# Editing an antibody Fv against CyaY from Azotobacter vinelandii

Target, the iron-sulfur cluster assembly protein CyaY: MSLTEARFHELIDDLQQNVEDVFEDSDLDVDLENSAGVLSVRFENGSQLILSRQEPLRQLWLAARSGGFHFDYDEAGGRWICDASGDSLGELLARVTLEQIGEELEFPEL

Starting antibody Fv: VH: QVTLVESGGGVVQPGRSLRLSCAFSGFSLSDSAVGVGWIRQAPGKGLEWVAHIYWDDDKYYNPSLKSRFTISRDNSKNTLYLQMNSLRAEDTAVYFCARVTWSNDFLFDYWGQGTTVTVSS VL: DIQMTQSPSFLSASVGDRVSITCKASQDIKRYVAWYQQKPGKAPKLLIYYASYLQSGVPDRFSGSGSGTDFTLTISSLQPEDFATYYCQQYYSYPWTFGQGTKLEIK

Co-folded model of the target and the binder:
Amino acid sequence: MSLTEARFHELIDDLQQNVEDVFEDSDLDVDLENSAGVLSVRFENGSQLILSRQEPLRQLWLAARSGGFHFDYDEAGGRWICDASGDSLGELLARVTLEQIGEELEFPEL
Amino acid sequence: QVTLVESGGGVVQPGRSLRLSCAFSGFSLSDSAVGVGWIRQAPGKGLEWVAHIYWDDDKYYNPSLKSRFTISRDNSKNTLYLQMNSLRAEDTAVYFCARVTWSNDFLFDYWGQGTTVTVSS
Amino acid sequence: DIQMTQSPSFLSASVGDRVSITCKASQDIKRYVAWYQQKPGKAPKLLIYYASYLQSGVPDRFSGSGSGTDFTLTISSLQPEDFATYYCQQYYSYPWTFGQGTKLEIK
Repeated sequence: MSLTEARFHELIDDLQQNVEDVFEDSDLDVDLENSAGVLSVRFENGSQLILSRQEPLRQLWLAARSGGFHFDYDEAGGRWICDASGDSLGELLARVTLEQIGEELEFPEL
Repeated sequence: QVTLVESGGGVVQPGRSLRLSCAFSGFSLSDSAVGVGWIRQAPGKGLEWVAHIYWDDDKYYNPSLKSRFTISRDNSKNTLYLQMNSLRAEDTAVYFCARVTWSNDFLFDYWGQGTTVTVSS
Repeated sequence: DIQMTQSPSFLSASVGDRVSITCKASQDIKRYVAWYQQKPGKAPKLLIYYASYLQSGVPDRFSGSGSGTDFTLTISSLQPEDFATYYCQQYYSYPWTFGQGTKLEIK
């Protein structure tokens, strides 16, 4: 079942809010910006995560220090899954955050 | 306007070293989610990725070159460097400097015109 | 290392023709392919990324398709300025590797 445009944007809005909540609830000193549907997380060491939406493919894109990652929504599992690795968005966010700032964070099922 | 200008190429003998520079403008490596790198092209041949460096100093190398080539940057001068040691005839190529950014999936969107390195005895 | 094999190596066509260039990866690379155009004496120019996304400023007569191992660059109506060599590139895993190139000549 393919995502409608409206459902796609609802899912992206929800995941971006969940990511913001994780960082806001942490003790980390981060700069969060959500502008034009793109969420930017800037860490104190200057590194960054960028979460953007790619409507034509119904994908979430994550830009991290190690590269760009592309996620499809798995309706059955209720999660975003990386097309290259099969990792969930939550798993990959935890990994890239640990790589970039040395902090272990837990992300919800994303 | 984004520009990149390479320099430092020339004719050198095998076994010698050479340092290439790339002066860029229209962006800064202190900005988020950008990087710069080197791609080379031997005469009449295709493209070969050499190395790139991100704004946070994270570096990636072609494994075949990593032992001899070092990428570095000077943010105060908006300049990228490639130190090439123990040069060989097969290193003869045009060396391009190019930018990557998140908005094009970290692919090389702006290129300089290249500088030519010739390694011959 | 992932090999990228382009075909044909050489292509001759007329202005207005529809042309296609293919690229085959030695393993499944999902959609992690880019296409570049290079004119003689010039640096390459990015045309397509993630198999089908058109880079800003590139004419819409260029398009990309494919996934897995087989990818295609298509020019829907060839123009005189499209005479160039075209390269595919995989960025699925390091080292990033390019195809050997396809030289397109205008008849």

The site lay mainly on the strands of CyaY and their adjoining loops. On one side, VH W55 lay against target G46 and S47, while VH D56 and VH D58 met target R65. In the middle, VH W102 and VH F106 covered target I50, A63 and G67. On the other side, VH D105 and several VL tyrosines gathered around target L57, W61, H70 and D83.

All structures and binding effects described here were computed, not measured. Binder residues carry a VH or VL label, and numbering is sequential along each chain.

## Step 1: VH D31T and VH S64A

This pair was predicted to impair binding and was dropped. Neither VH D31 in CDR-H1 nor VH S64 in the framework had been in stable contact with CyaY. The edited Fv could not be placed reliably on the target, so contacts did not explain the decline.

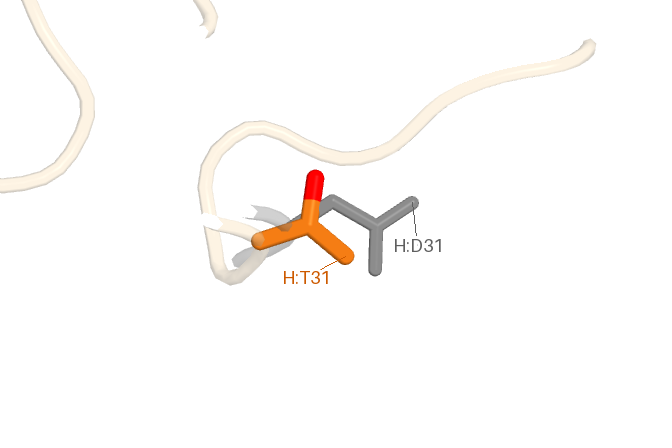
VH D31T, with the old binder laid onto the new pose, the old side chain gray and the new one orange; target residues, blue in close-ups, are too distant to appear. Dashes in these pictures mark polar contacts in a single prediction; the text follows the consensus of the predictions, so the two can differ.

## Step 2: VL Y94T

VL Y94T was computed to be slightly unfavorable, and the starting design stayed. Neither side chain at this CDR-L3 position engaged the target consistently. Nearby, VL Y92 lost its contact with target A84, while the backbone of VH S30 gained a hydrogen bond to target R42. Any cost of removing the ring was therefore probably indirect.

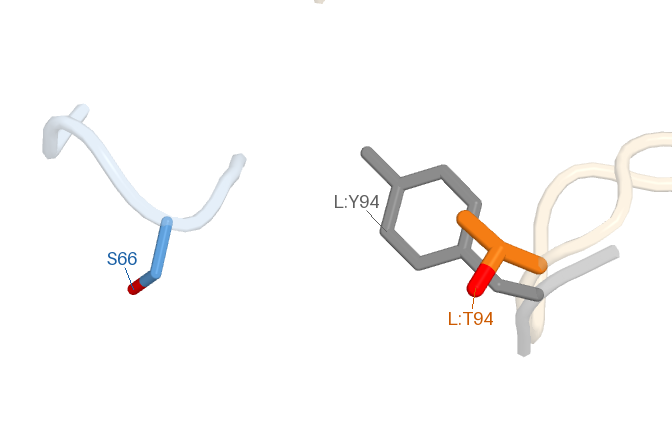
VL Y94T, shown with target S66.

## Step 3: VH D58Y, VH D105Q and VL Y50R

These edits gave a far poorer predicted binder and were discarded. VH D58 in CDR-H2 had touched target R65, and VH D105 in CDR-H3 had rested on target W61 and hydrogen-bonded to target H70. VL Y50 in CDR-L2 had nestled among target L57, Q59, W61 and H70, with hydrogen bonds to target Q59 and D83.

No dependable binding geometry emerged afterward. A flexible, charged arginine may have been a poor substitute for the tyrosine ring, but losing either aspartate could also have mattered.

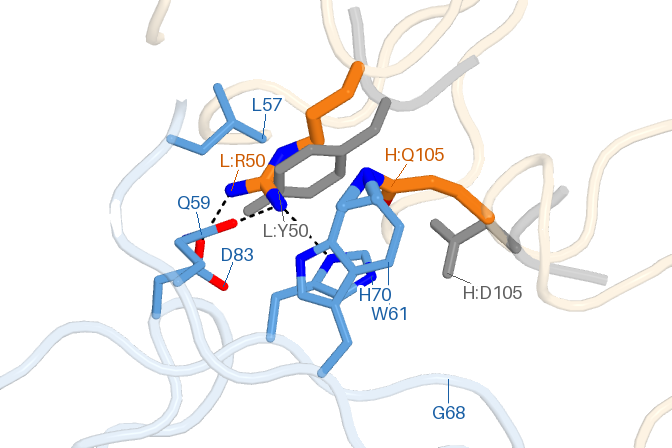
VL Y50R and VH D105Q, with target L57, Q59, W61, G68, H70 and D83.

## Step 4: VH D56E and VH S64A

The pair was predicted to improve binding greatly and gave the best design so far. VH D56 in CDR-H2 had formed a salt bridge with target R65, whereas the longer glutamate held no lasting contact. VH position 64 remained out of contact.

Elsewhere, VH W55 gained contact with target R65, and VH S32 met target S47 and hydrogen-bonded to the backbone of target Q48. VL K30 lost touch with target A84. Better seating of the VH loops may have outweighed the lost salt bridge, although neither edit was tested alone. Both were carried forward.

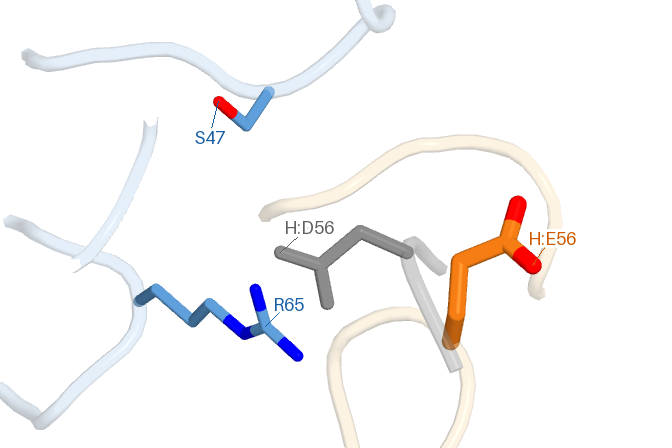
VH D56E, with target S47 and R65.

## Step 5: VH Y54W, VH W55E, VL Y49D and VL Y53F

This set was predicted to be very harmful and was not kept. In CDR-H2, VH Y54 had grazed target R65, S66 and G67, and VH W55 had leaned on target S47 and R65. Framework residue VL Y49 had touched target W61, while VL Y53 in CDR-L2 had covered target Q54, L57 and W61.

The new complex was too uncertain for its contacts to be read. Replacing aromatic rings with acids plausibly removed packing surface and introduced charges that are costly to bury, but the individual effects were not separated.

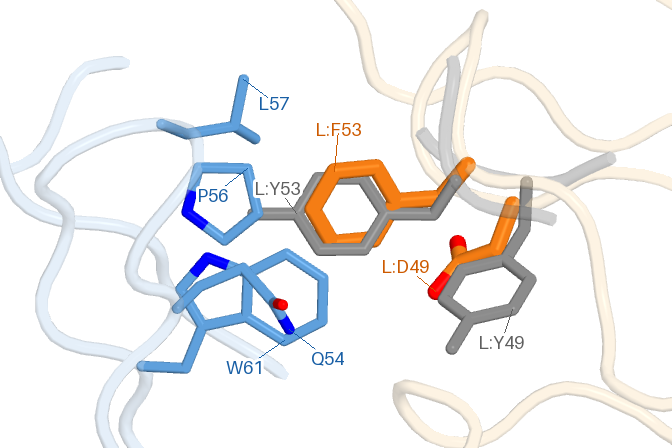
VL Y53F and VL Y49D, with target Q54, P56, L57 and W61.

## Step 6: VH S32T, VH A33Y and VH D105H

The combination was computed to be strongly unfavorable and was set aside. In CDR-H1, VH S32 had touched target S47 and bonded to the backbone of target Q48, while VH A33 had just reached target Q48 and I50. VH D105 had lain against target W61 and H70, hydrogen-bonding to the latter.

Every replacement was larger, so crowding was a possible cause, as was loss of the acid beside target H70. Without a credible pose for the variant, these explanations could not be distinguished.

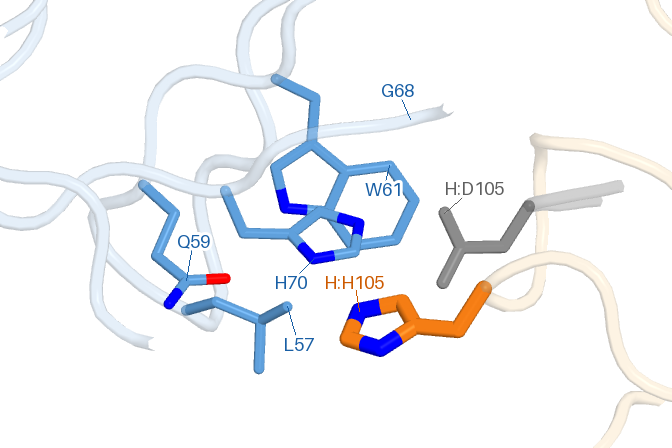
VH D105H, with target L57, Q59, W61, G68 and H70.

## Step 7: VH H52L, VH V100I, VH T101Y and VL Y94T

Together these edits were predicted to be slightly helpful, and all entered the best design so far. VH position 52 in CDR-H2, VH positions 100 and 101 in CDR-H3, and VL position 94 made no persistent target contact before or after.

The contacts thus left the gain unexplained, though altered packing within the Fv may have supported the binding loops. VL Y94T had been slightly unfavorable alone in step 2, so its inclusion here did not show that it helped.

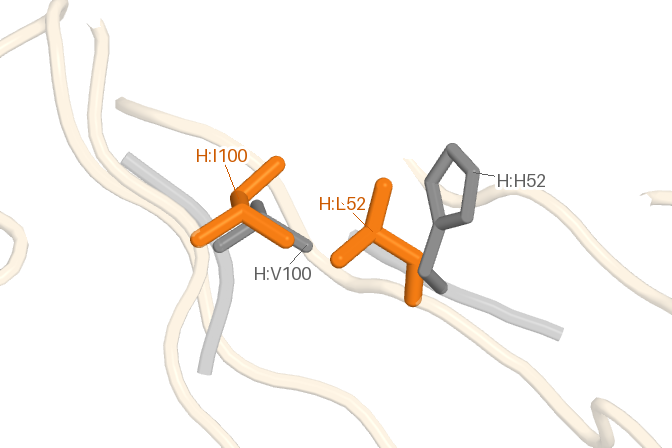
VH H52L and VH V100I, with no target residue near enough to draw.

## Step 8: VH L52H and VH W55F

Predicted binding was about unchanged, and neither edit was retained. The restored histidine at VH position 52 stayed off the target, like the leucine. VH W55 had contacted target S47 and R65, whereas the smaller phenylalanine lay against target G46 and S47. VH S32 gained contact with target Q48, and VH W102 with target A63, which may have offset the lost arginine contact.

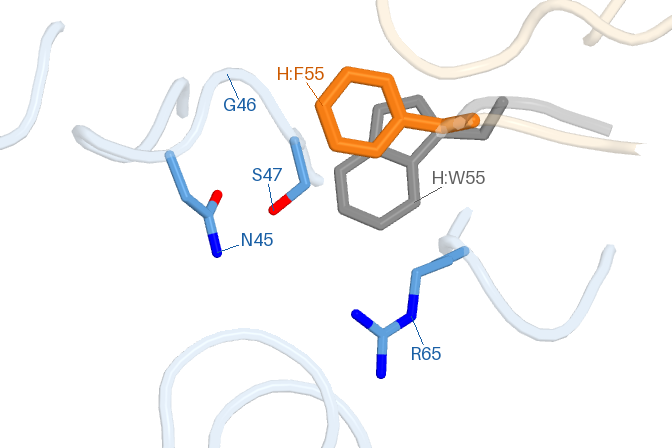
VH W55F, with target N45, G46, S47 and R65.

## Step 9: VH D31T

Alone, VH D31T was predicted to be harmless but no improvement, and it was not adopted. In the best design so far, VH D31 hydrogen-bonded to target Q48. Threonine gave up that interaction, while VH W102 picked up target A63. The hydrogen bond appeared dispensable, as can happen when water readily satisfies both partners.

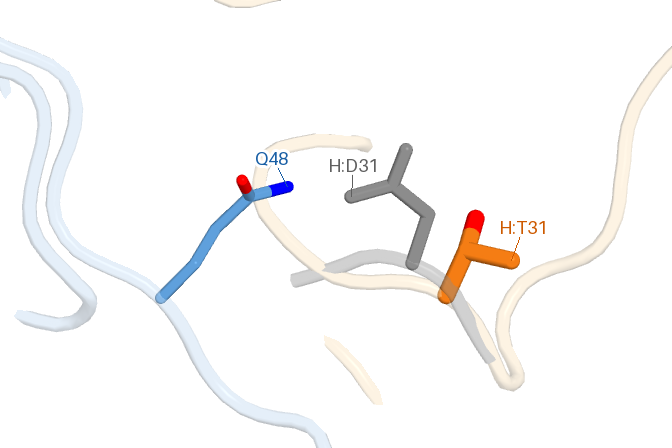
VH D31T, with target Q48.

## Step 10: VH D31T, VH L52H and VH S103Q

This variant was a poorer predicted binder and was dropped. VH D31T again removed the bond to target Q48. Neither VH position 52 nor VH position 103 in CDR-H3 had a regular target partner before or after. VH W55 added contact with target G46, and VH W102 with target A63.

These changes did not account for the decline. The other edits had appeared in neutral variants, which cast suspicion on VH S103Q, but an effect of the combination remained possible.

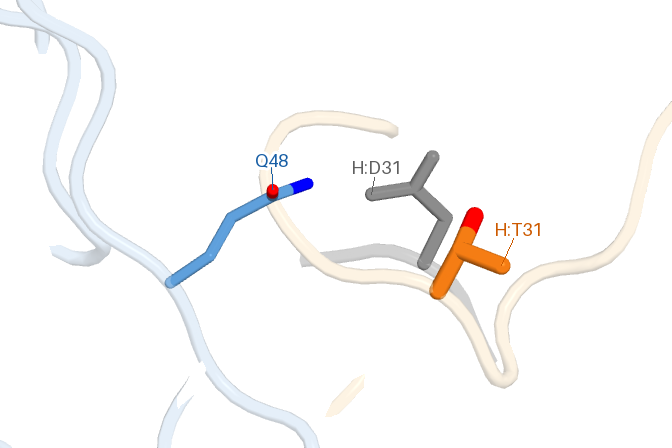
The VH D31T edit beside target Q48.

## Step 11: VH A33V and VH W55Y

The pair was computed to be roughly neutral, so the best design so far stood. VH A33 had only brushed target Q48 and I50, whereas valine sat against target A63. VH Y55 kept the tryptophan's contacts with target S47 and R65, added target A64, and hydrogen-bonded to target Q100 and the backbone of target Q48. Meanwhile, VH F106 lost target G67.

The richer contacts brought no predicted gain, perhaps because the new hydrogen bonds only repaid the cost of stripping water from polar groups.

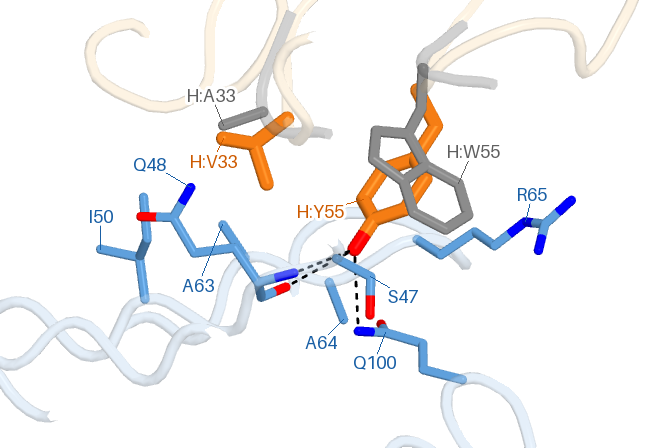
VH W55Y and VH A33V, with target S47, Q48, I50, A63, A64, R65 and Q100.

## Step 12: VH W55F and VL Y53F

These edits were predicted to improve binding slightly, and both joined the best design so far. VH F55 preserved the contacts with target S47 and R65 and added target G46. VL F53 still covered target Q54, L57 and W61, but lacked the tyrosine's contact with target P56.

The ring at VL position 53 seemed sufficient for this largely nonpolar patch without its hydroxyl. Neither edit could take sole credit, since VH W55F had previously been tried only alongside another change.

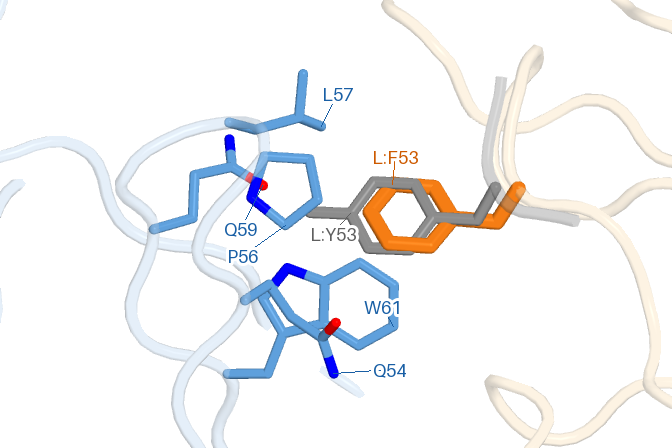
VL Y53F, with target Q54, P56, L57, Q59 and W61.

## Step 13: VH D58F

This single edit was predicted to impair binding severely and was rejected. VH D58 had formed a salt bridge with target R65, and with phenylalanine the Fv had no trustworthy placement. The likely reason was loss of the charge pairing, possibly compounded by the ring's bulk. This fitted step 3, where another aromatic replacement here had been part of a strongly unfavorable set.

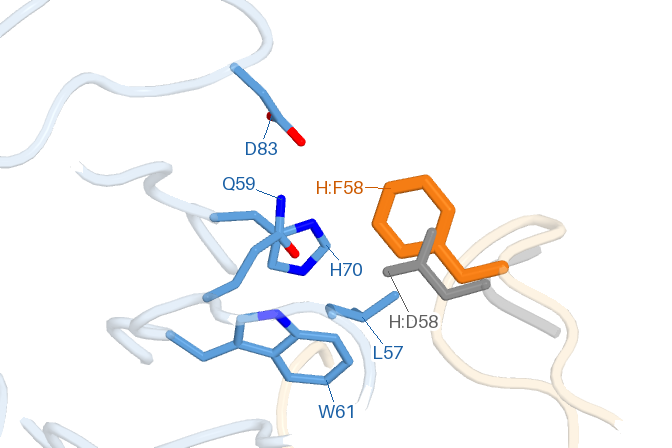
VH D58F, with the old binder laid onto the new pose and target L57, Q59, W61, H70 and D83 drawn.

## Step 14: VH F55Y and VL Y50T

The result was a much poorer predicted binder, and the edits were not kept. VH F55 had rested on target G46, S47 and R65. VL Y50 had contacted target L57, Q59, W61 and H70 and hydrogen-bonded to target Q59 and D83. The new pose was too doubtful to interpret.

Tyrosine at VH position 55 had been tolerated in step 11, making VL Y50T the likelier cause, though it was not isolated. Threonine has a hydroxyl but lacks tyrosine's reach and flat packing face.

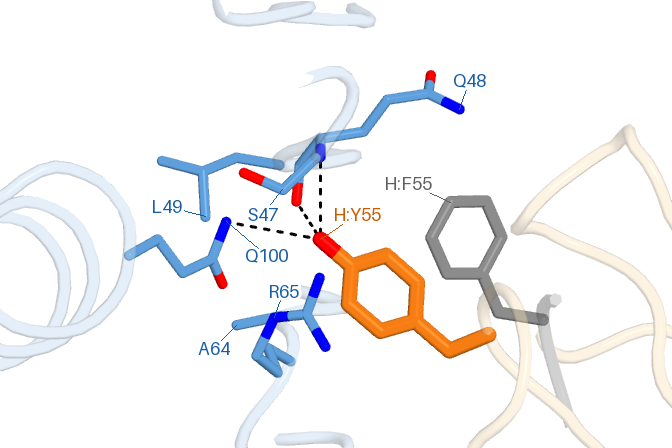
VH F55Y, with the old binder laid onto the new pose and target S47, Q48, L49, A64, R65 and Q100 drawn.

## The final design

The best design overall came from step 12: VH: QVTLVESGGGVVQPGRSLRLSCAFSGFSLSDSAVGVGWIRQAPGKGLEWVALIYFEDDKYYNPALKSRFTISRDNSKNTLYLQMNSLRAEDTAVYFCARIYWSNDFLFDYWGQGTTVTVSS VL: DIQMTQSPSFLSASVGDRVSITCKASQDIKRYVAWYQQKPGKAPKLLIYYASFLQSGVPDRFSGSGSGTDFTLTISSLQPEDFATYYCQQYYSTPWTFGQGTKLEIK

It carried VH H52L, W55F, D56E, S64A, V100I and T101Y, together with VL Y53F and Y94T. It was a far better predicted binder than the start, with a confidently modelled interface. The largest advance came in step 4.

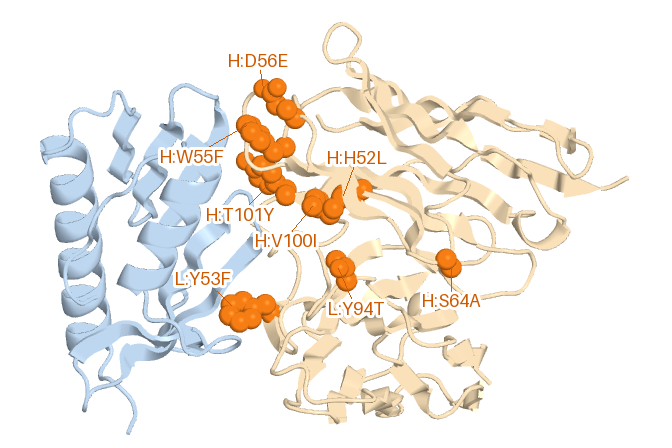
The whole final complex, with CyaY pale blue, the Fv pale orange and side chains that differ from the start as orange spheres.

## What CyaY wants from a binder

The predictions favored aromatic side chains around target L57, W61 and H70, supplied by VL Y32, Y49, Y50 and F53. Tyrosine suited VL positions 32 and 50, where it combined packing with hydrogen bonds to target D83, while phenylalanine sufficed at VL position 53. VH D105 gave target H70 a short acidic partner. VH W102 and VH F106 covered the central patch at target I50 and A63, although they, like VL Y32, were never varied.

Beside target R65, the predictions favored aspartate at VH position 58, the preference most directly supported by a single edit. The salt bridge from VH position 56 appeared expendable. VH Y54 touched the same arginine and bonded to the backbone of target A64, and VH position 55 accepted tryptophan, phenylalanine or tyrosine.

The predictions argued against an aromatic residue at VH position 58. On the weaker evidence of combined edits, they also disfavored removing the VL Y50 ring, replacing VH D105, placing acids at VH position 55 or VL position 49, and adding substantial bulk around VH positions 32 and 33.